# Substitutions in an antibody Fv against a bacterial PH domain-containing protein

The target is a bacterial PH domain-containing protein: MSKQSRFLCIGGFLNGSAVKDQGDSFICVENGKQVSYHKKEIFHQDSWHQDYYVCETTTEQQARNWVYDIRTD

The starting Fv, numbered sequentially along each chain, is: VH: EVQLVESGAEVKKPGSSVKVSCKASGYTFRRYNIHWVRQAPGQGLEWMGGIIPIDGTTYYAQKFQGRVTITADESTSTAYMELSSLRSEDTAVYYCARSKIEEFTEMDVWGQGTTVTVSS VL: QSALTQPASVSGSLGQSVTISCTGTSSDPIVGDLFSWYQQHPGKAPNLMIYEDKRASGVSNRFSGSKSGNTASLTISGLQAEDEADYYCSSEAAPMTLVFGGGTKLTVL

Predicted structure:
Amino acid sequence: MSKQSRFLCIGGFLNGSAVKDQGDSFICVENGKQVSYHKKEIFHQDSWHQDYYVCETTTEQQARNWVYDIRTD
Amino acid sequence: EVQLVESGAEVKKPGSSVKVSCKASGYTFRRYNIHWVRQAPGQGLEWMGGIIPIDGTTYYAQKFQGRVTITADESTSTAYMELSSLRSEDTAVYYCARSKIEEFTEMDVWGQGTTVTVSS
Amino acid sequence: QSALTQPASVSGSLGQSVTISCTGTSSDPIVGDLFSWYQQHPGKAPNLMIYEDKRASGVSNRFSGSKSGNTASLTISGLQAEDEADYYCSSEAAPMTLVFGGGTKLTVL
Repeated sequence: MSKQSRFLCIGGFLNGSAVKDQGDSFICVENGKQVSYHKKEIFHQDSWHQDYYVCETTTEQQARNWVYDIRTD
Repeated sequence: EVQLVESGAEVKKPGSSVKVSCKASGYTFRRYNIHWVRQAPGQGLEWMGGIIPIDGTTYYAQKFQGRVTITADESTSTAYMELSSLRSEDTAVYYCARSKIEEFTEMDVWGQGTTVTVSS
Repeated sequence: QSALTQPASVSGSLGQSVTISCTGTSSDPIVGDLFSWYQQHPGKAPNLMIYEDKRASGVSNRFSGSKSGNTASLTISGLQAEDEADYYCSSEAAPMTLVFGGGTKLTVL
């Protein structure tokens, strides 16, 4: 399998940004506020999966819905 | 056929606002970023900002923060860019372009450009 | 201020190869190592040629992209008259913030 080099962020102020590998989690700061992103594996309906960085305030179901919306074209 | 078609040329006075439209066809509008990029006469390309129509997330270049508003109307598959407090240096061709959500820097389809002239 | 530096102009003769460089002056630790290249003929919208090291759909295999450190390179082999255009690189200067290089005018002699 190819190693994933870029990870799409879901939620928060990095929503929609594809970032380099930051490990299992990272903290981003905007306007003096810290927000954490955590690497999560999200499965696509065809048994394909990718890792994403999900904002601490975004539920797993919200993230799954967002991924399905962008990948069902 | 995937297309982005922009509104017609505008001539504006300093201090006014302009709103350029970008109508998409041939693809699922809400699943692609729309970027706005301008080019002053004889100058290079300048990124202004963009929007993710699926959830309305907007992002703006710092230079334009406070003067630019980017919106999208999913029912008409149209994105809009409004630039306020116009100055003569805002005279430029304004392009819209799309990119896949996961490929933010890959602007694969561009509009034809809208010429905005700001005359004093 | 642009974070990407390109030469203002390059030239080459028909059939030769040329390389256009694009060097970042700063990079974001989260993003900033993904480069794209655009070609623009006079009076036309820009056209995506390369993203990372991959050609966009319909782009001739005479165009190739590479990267070393903070410098991306666009190489055009077998120069043809229609290659005469302006070329722009682009990258993320920060998350959700794009920048373009200043552009390079390619003249085919």

All structures and effects below come from a structural model, so they are plausible predictions that no measurement has verified.

## 1. Light I30L and L34A

In CDR-L1, light I30 rests on target V19 and shares a backbone hydrogen bond with K20, while light L34 lies against target R6. With both substitutions, predicted affinity holds about steady, and the start remains the running best. Light L30 additionally reaches target Q22 and F26, but the alanine nearly loses R6, so a gain may cancel a loss.

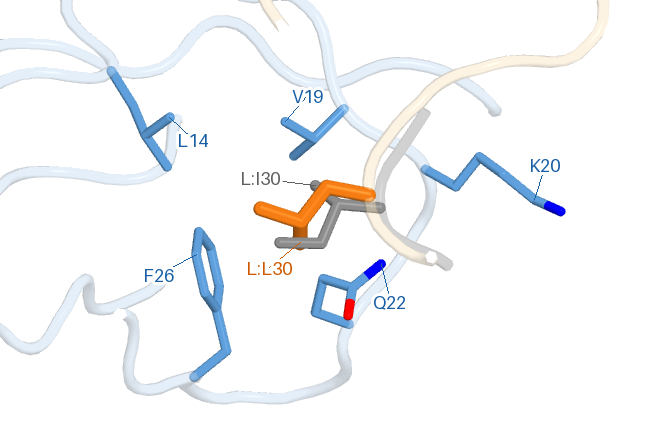
Light I30L, with the old side chain gray, the new one orange, and target residues including V19, Q22 and F26 blue. Each close-up shows one of several predicted models, with close polar atoms joined by dashes; the text goes by what most predictions agree on, which may be fewer bonds.

## 2. Light I30N and M96G

This step makes light I30 polar beside target V19 and removes the side chain of light M96, which covers target G16 and S17 from CDR-L3. The variant ranks worse. It cannot be placed reliably on the target; lost nonpolar packing at either site could be responsible.

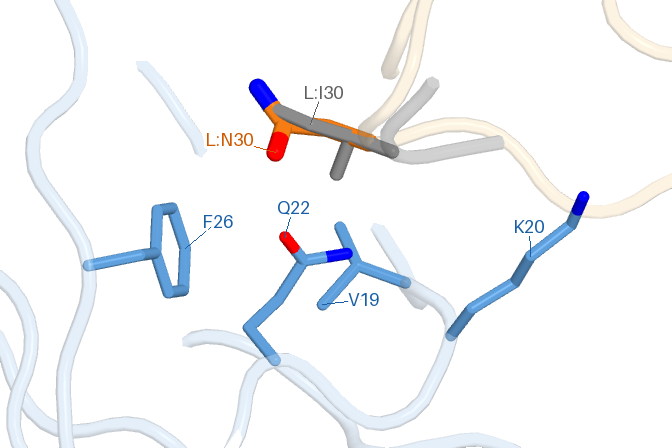
Light I30N with target V19, K20, Q22 and F26.

## 3. Light D33N and L34K

Light D33, which grazes target K20, loses its charge, and light L34, against target R6, gains one. Predicted affinity falls. No dependable pose emerges, but making CDR-L1 more positive beside two basic residues is probably unfavorable.

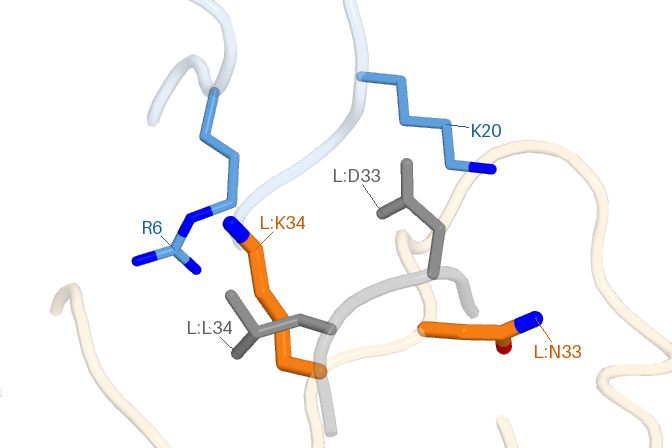
Light D33N and L34K with target R6 and K20.

## 4. Heavy I54V and light P29G

Heavy I54 in CDR-H2 leans on target D69, and light P29 in CDR-L1 skims target K20 and Q22. Trimming both leaves the ranking essentially unchanged, and neither substitution is kept. Valine still meets D69 and the glycine backbone hydrogen-bonds to Q22, so the missing atoms seem dispensable.

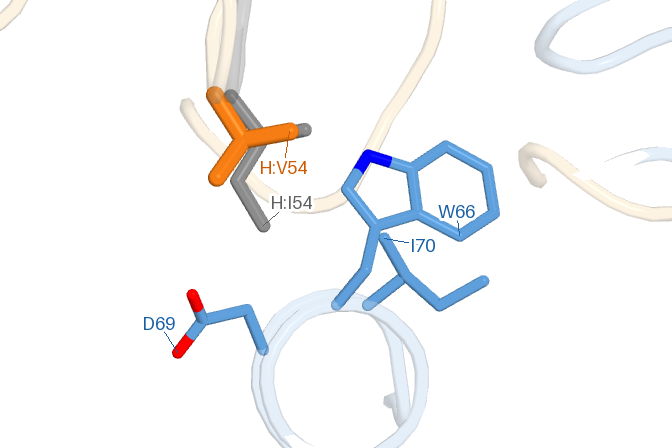
Heavy I54V with target W66, D69 and I70.

## 5. Heavy R31S and light I30D

Heavy R31 in CDR-H1 contacts target I70 and forms a salt bridge with D73; light I30 sits on target V19. Substituting serine and aspartate is expected to reduce affinity sharply. The pose is too uncertain to read, though a carboxylate facing valine and a missing salt bridge are both candidate causes.

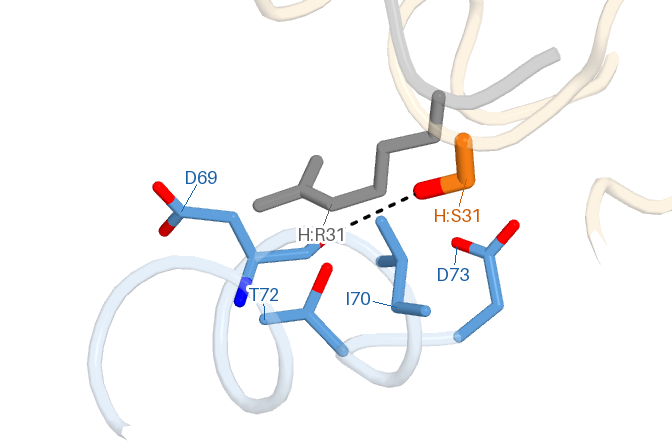
Heavy R31S with target D69, I70, T72 and D73.

## 6. Light V31F and M96N

Light V31 in CDR-L1 only brushes target R6 and S17 through K20, while light M96 covers target G16 and S17. The pair performs about like the running best in silico and is set aside. Phenylalanine reaches target L14 and V19, and asparagine hydrogen-bonds to S17 and the N15 backbone. These gains may merely repay the cost of taking a polar group out of water.

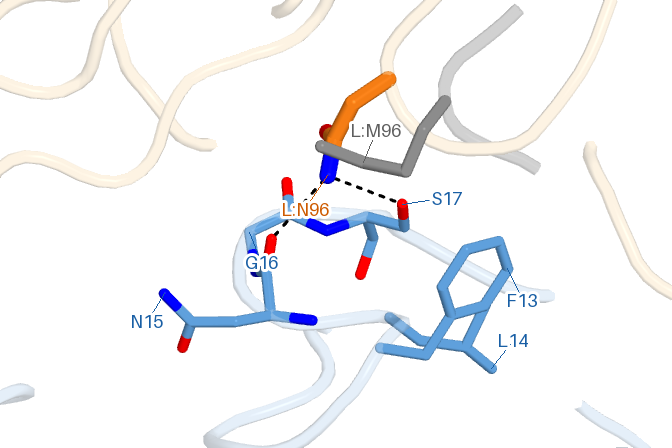
Light M96N with target F13 through S17.

## 7. Heavy R31Y and I52E

Tyrosine replaces heavy R31, the partner of target I70 and D73, and glutamate replaces heavy I52, in marginal contact with target N15 and G16 from CDR-H2. The result is inferior by the score. Without a trustworthy pose the cause stays open, although N15 and G16 offer an acid no countercharge.

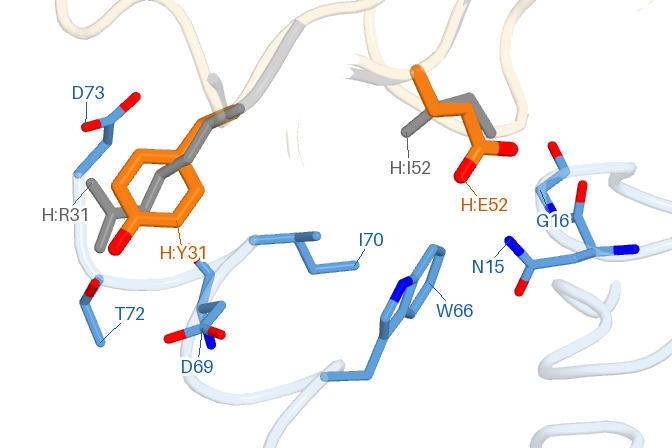
Heavy R31Y and I52E laid onto the earlier pose, with target N15, G16, I70 and D73.

## 8. Heavy R31G and I54N

Heavy R31 gives up the side chain that meets target I70 and D73, and heavy I54, on target D69, turns polar. Predicted affinity scarcely moves, and the running best stands. Both new residues make only glancing contact. The arginine's salt bridge thus looks nonessential, which shifts suspicion in steps 5 and 7 toward light I30D and heavy I52E.

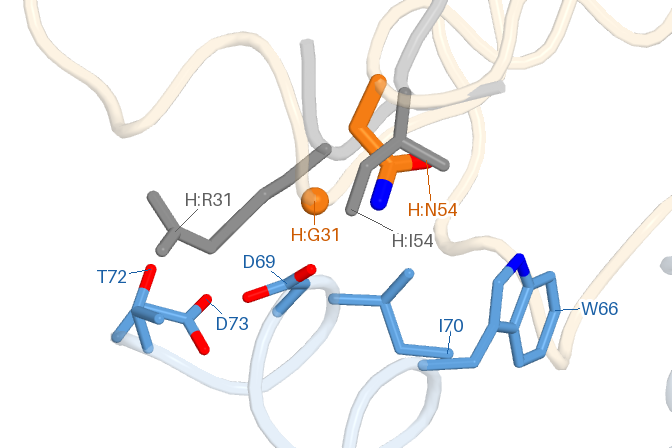
Heavy R31G and I54N with target W66, D69, I70 and D73.

## 9. Heavy I101E and light P95D

Acids replace heavy I101 in CDR-H3, which nestles against target L8 and I70, and light P95 in CDR-L3, which rests on target L14. This variant ranks far worse. Its placement is unresolved, but both substitutions put charge against aliphatic side chains, a likely desolvation penalty.

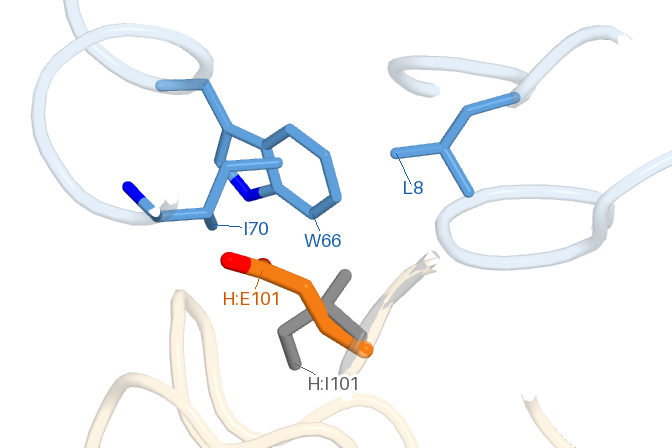
Heavy I101E laid onto the earlier pose, with target L8, W66 and I70.

## 10. Heavy D55I

Heavy D55 in CDR-H2 hydrogen-bonds to target N15 and W66. With isoleucine there, predicted affinity rises, and the variant becomes the running best. The new side chain packs against target W66 and I70; meanwhile heavy E102 gains contact with target L8, and heavy T57 loses its hydrogen bond to target N15. Covering the tryptophan and isoleucine appears to be worth more than the polar bonds surrendered.

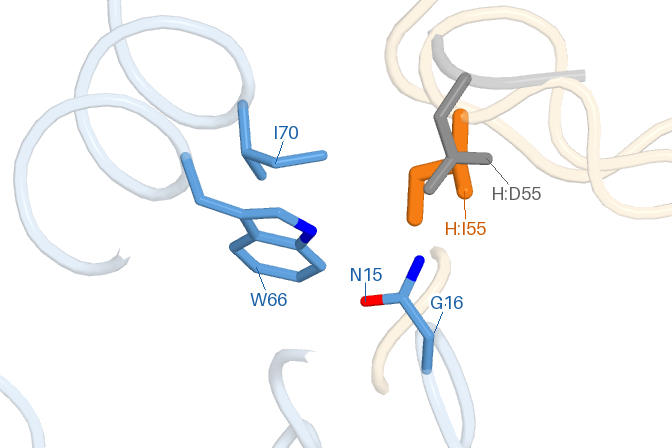
Heavy D55I, the old binder laid onto the new pose, with target N15, W66 and I70.

## 11. Heavy T28I

Heavy T28 in CDR-H1 only just reaches target D73. Isoleucine ranks about level with it and is not retained. Its contact is equally faint, as suits a peripheral position, and the loss of a hydrogen bond from heavy R30 to the target D69 backbone has no evident cost.

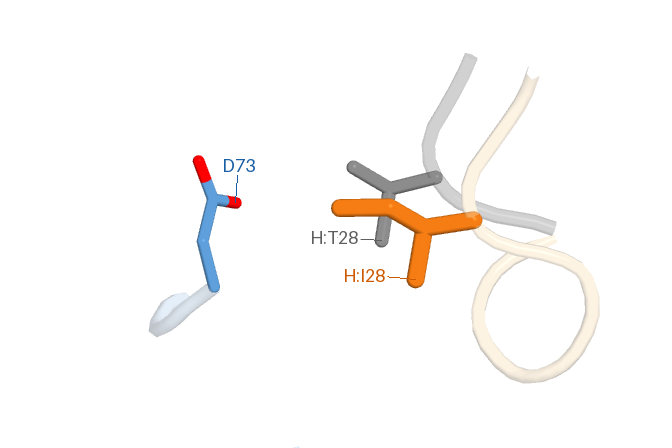
Heavy T28I with target D73.

## 12. Heavy I55R

Arginine replaces heavy I55, which lies across target W66 and I70. The variant underperforms in silico. It keeps W66 but loses I70 at this position, and heavy E102 leaves target L8. Isoleucine has now outranked both an acid and a base here, suggesting a preference for nonpolar side chains.

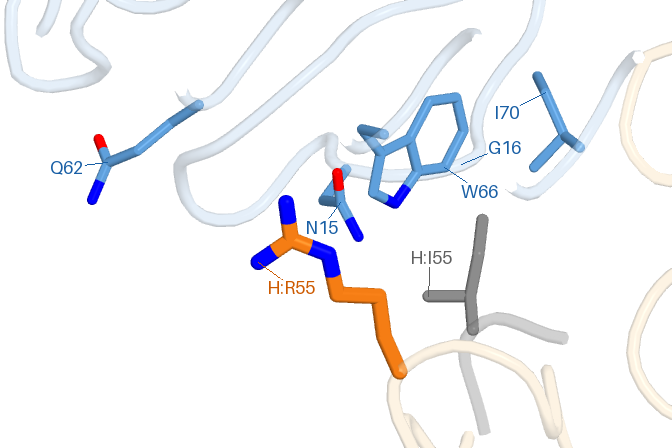
Heavy I55R with target N15, Q62, W66 and I70.

## 13. Heavy R31K and light G32E

Heavy R31 now bonds to the target I70 backbone and pairs with D73, but also presses against the like-charged R71. Light G32 in CDR-L1 hardly meets target K20. Together the substitutions are expected to enhance affinity, and both join the running best.

Lysine keeps the D73 salt bridge and bonds to the backbones of target I70 and T72, without crowding R71. Glutamate forms a salt bridge with target R6 and lies along K20. Relieved repulsion, the new ion pair, or both could account for the gain.

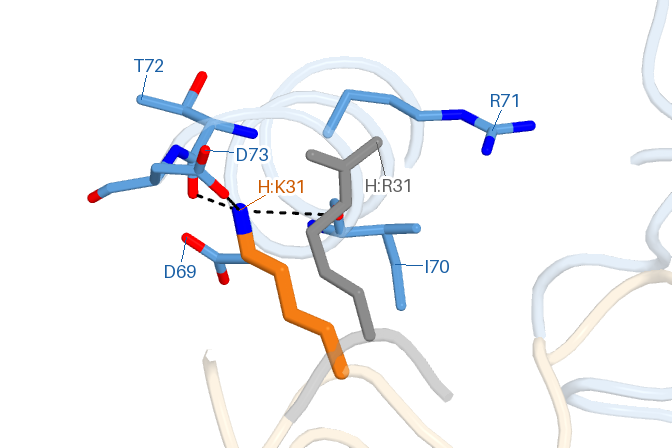
Heavy R31K with target I70, R71, T72 and D73.

## 14. Light I30N and V31Q

Amides replace light I30, on target V19 and Q22, and light V31, loosely beside target A18 and K20. Predicted affinity falls steeply. Neither amide makes much contact, the backbone bond from light 30 to target K20 disappears, and light E32 loses its salt bridge to target R6. Nonpolar packing may be what positions this loop for its polar bonds.

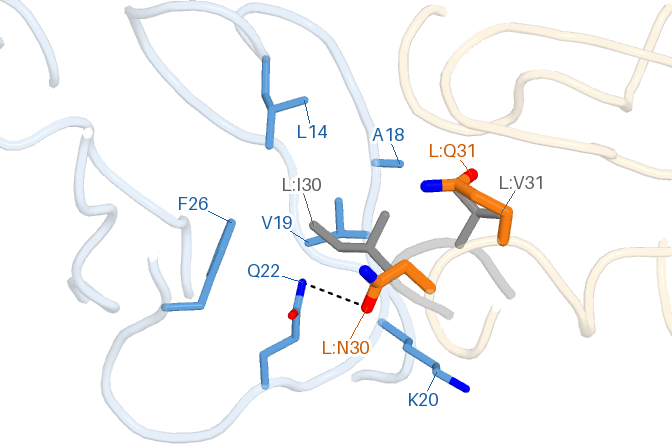
Light I30N and V31Q with target A18, V19, K20 and Q22.

## 15. Heavy T57N and light M96I

Heavy T57 in CDR-H2 now only grazes target N15, and light M96 rests on target S17. The double substitution is inferior by the score. Asparagine contacts N15, isoleucine retains S17, and heavy Y59 gains a bond to the target N15 backbone as light P29 loses one to target K20. These contacts do not clearly explain the decline.

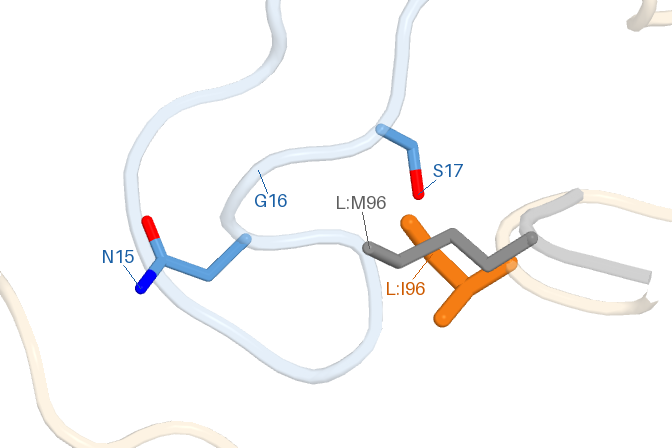
Light M96I with target N15, G16 and S17.

## 16. Light I30D and V31E

Light I30, against target V19 and Q22, and light V31, near target A18 and K20, both become acidic. The design ranks far worse. Neither acid holds a stable contact, and heavy I54 comes off target D69. Light D33 and E92 gain salt bridges to target K20 and R6 respectively, but these apparently cannot replace the loop's hydrophobic anchor.

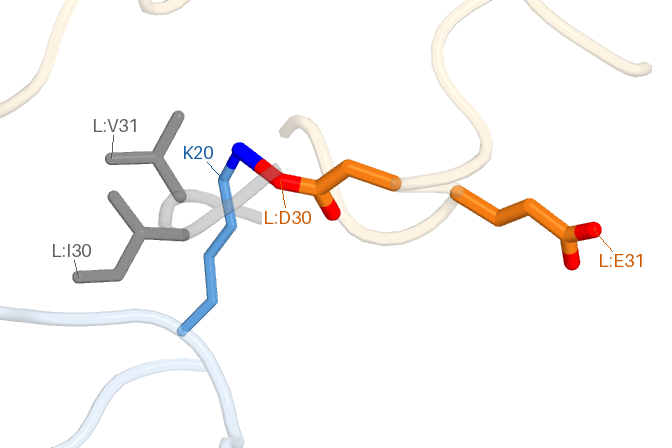
Light I30D and V31E, the old binder laid onto the new pose, with target K20.

## 17. Heavy I55L and light I30L

Leucine replaces heavy I55, now on target N15, W66 and I70, and light I30, on target V19 and Q22. The variant outperforms the running best in silico and takes its place. Heavy L55 keeps the same partners, while light L30 adds target F26 and preserves the backbone bond to K20. Reaching F26 may help, but light I30L also did so in step 1, alongside L34A, with no net gain, so neither leucine can be credited alone.

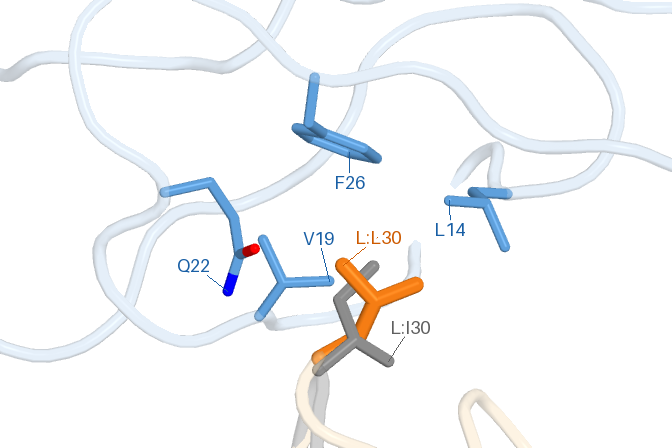
Light I30L with target L14, V19, Q22 and F26.

## 18. Heavy R30Y and light L34H

Heavy R30 in CDR-H1 makes slight contact with target D73, and light L34 lies against target R6. With aromatic rings at both positions, predicted affinity falls heavily. Histidine still meets R6, but the pose shifts, with tyrosine against target W48, I70 and R71. Heavy L55 leaves target W66 and heavy I54 leaves target D69, so the new contacts seem to displace better ones.

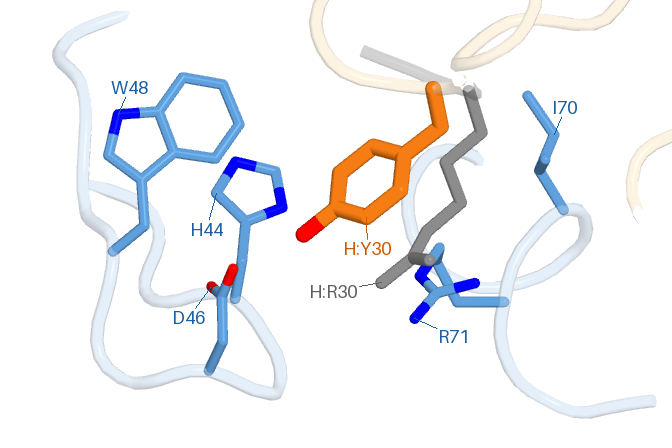
Heavy R30Y, the old binder laid onto the new pose, with target W48, I70 and R71.

## The overall best and what the predictions favor

The overall best is the design from step 17: VH: EVQLVESGAEVKKPGSSVKVSCKASGYTFRKYNIHWVRQAPGQGLEWMGGIIPILGTTYYAQKFQGRVTITADESTSTAYMELSSLRSEDTAVYYCARSKIEEFTEMDVWGQGTTVTVSS VL: QSALTQPASVSGSLGQSVTISCTGTSSDPLVEDLFSWYQQHPGKAPNLMIYEDKRASGVSNRFSGSKSGNTASLTISGLQAEDEADYYCSSEAAPMTLVFGGGTKLTVL

It carries heavy R31K and D55L with light I30L and G32E. It ranks far better than the start, and its interface is modelled with moderate confidence.

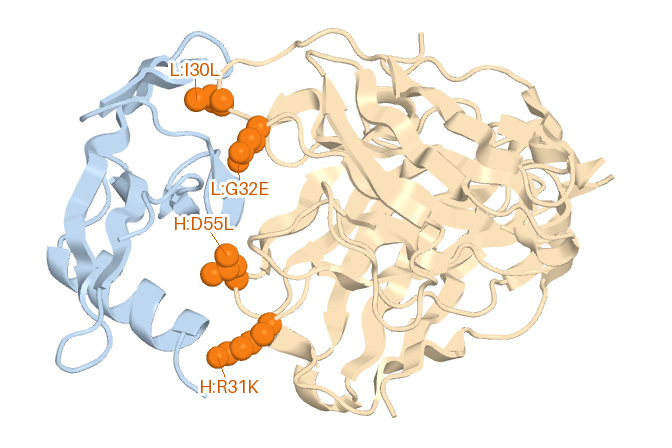
The whole final complex, with the target pale blue, the binder pale orange, and side chains that differ from the start as orange spheres.

The predictions favor two aliphatic anchors: leucine or isoleucine at heavy 55, over target W66 and I70, and likewise at light 30, where leucine spans target V19, Q22 and F26 while its backbone bonds to K20. The case for heavy 55 rests on single substitutions, that for light 30 on a consistent pattern among pairs. Heavy I101 on target L8 and light P95 on target L14 are probably best left nonpolar too.

Around these anchors, the favored design offers acids to the target's arginines: light E32, light E52 and heavy E103 pair with target R6, and heavy E102 with target R71. Lysine at heavy 31 bonds to the target backbone at I70 and T72, though that position, like heavy 28 and 54, shows some tolerance.

The predictions disfavor charge at heavy 55, amides or acids at light 30, and acids facing the target's leucines. They also argue against making CDR-L1 more positive near target R6 and K20, and against bulky additions that move CDR-H2 off target W66.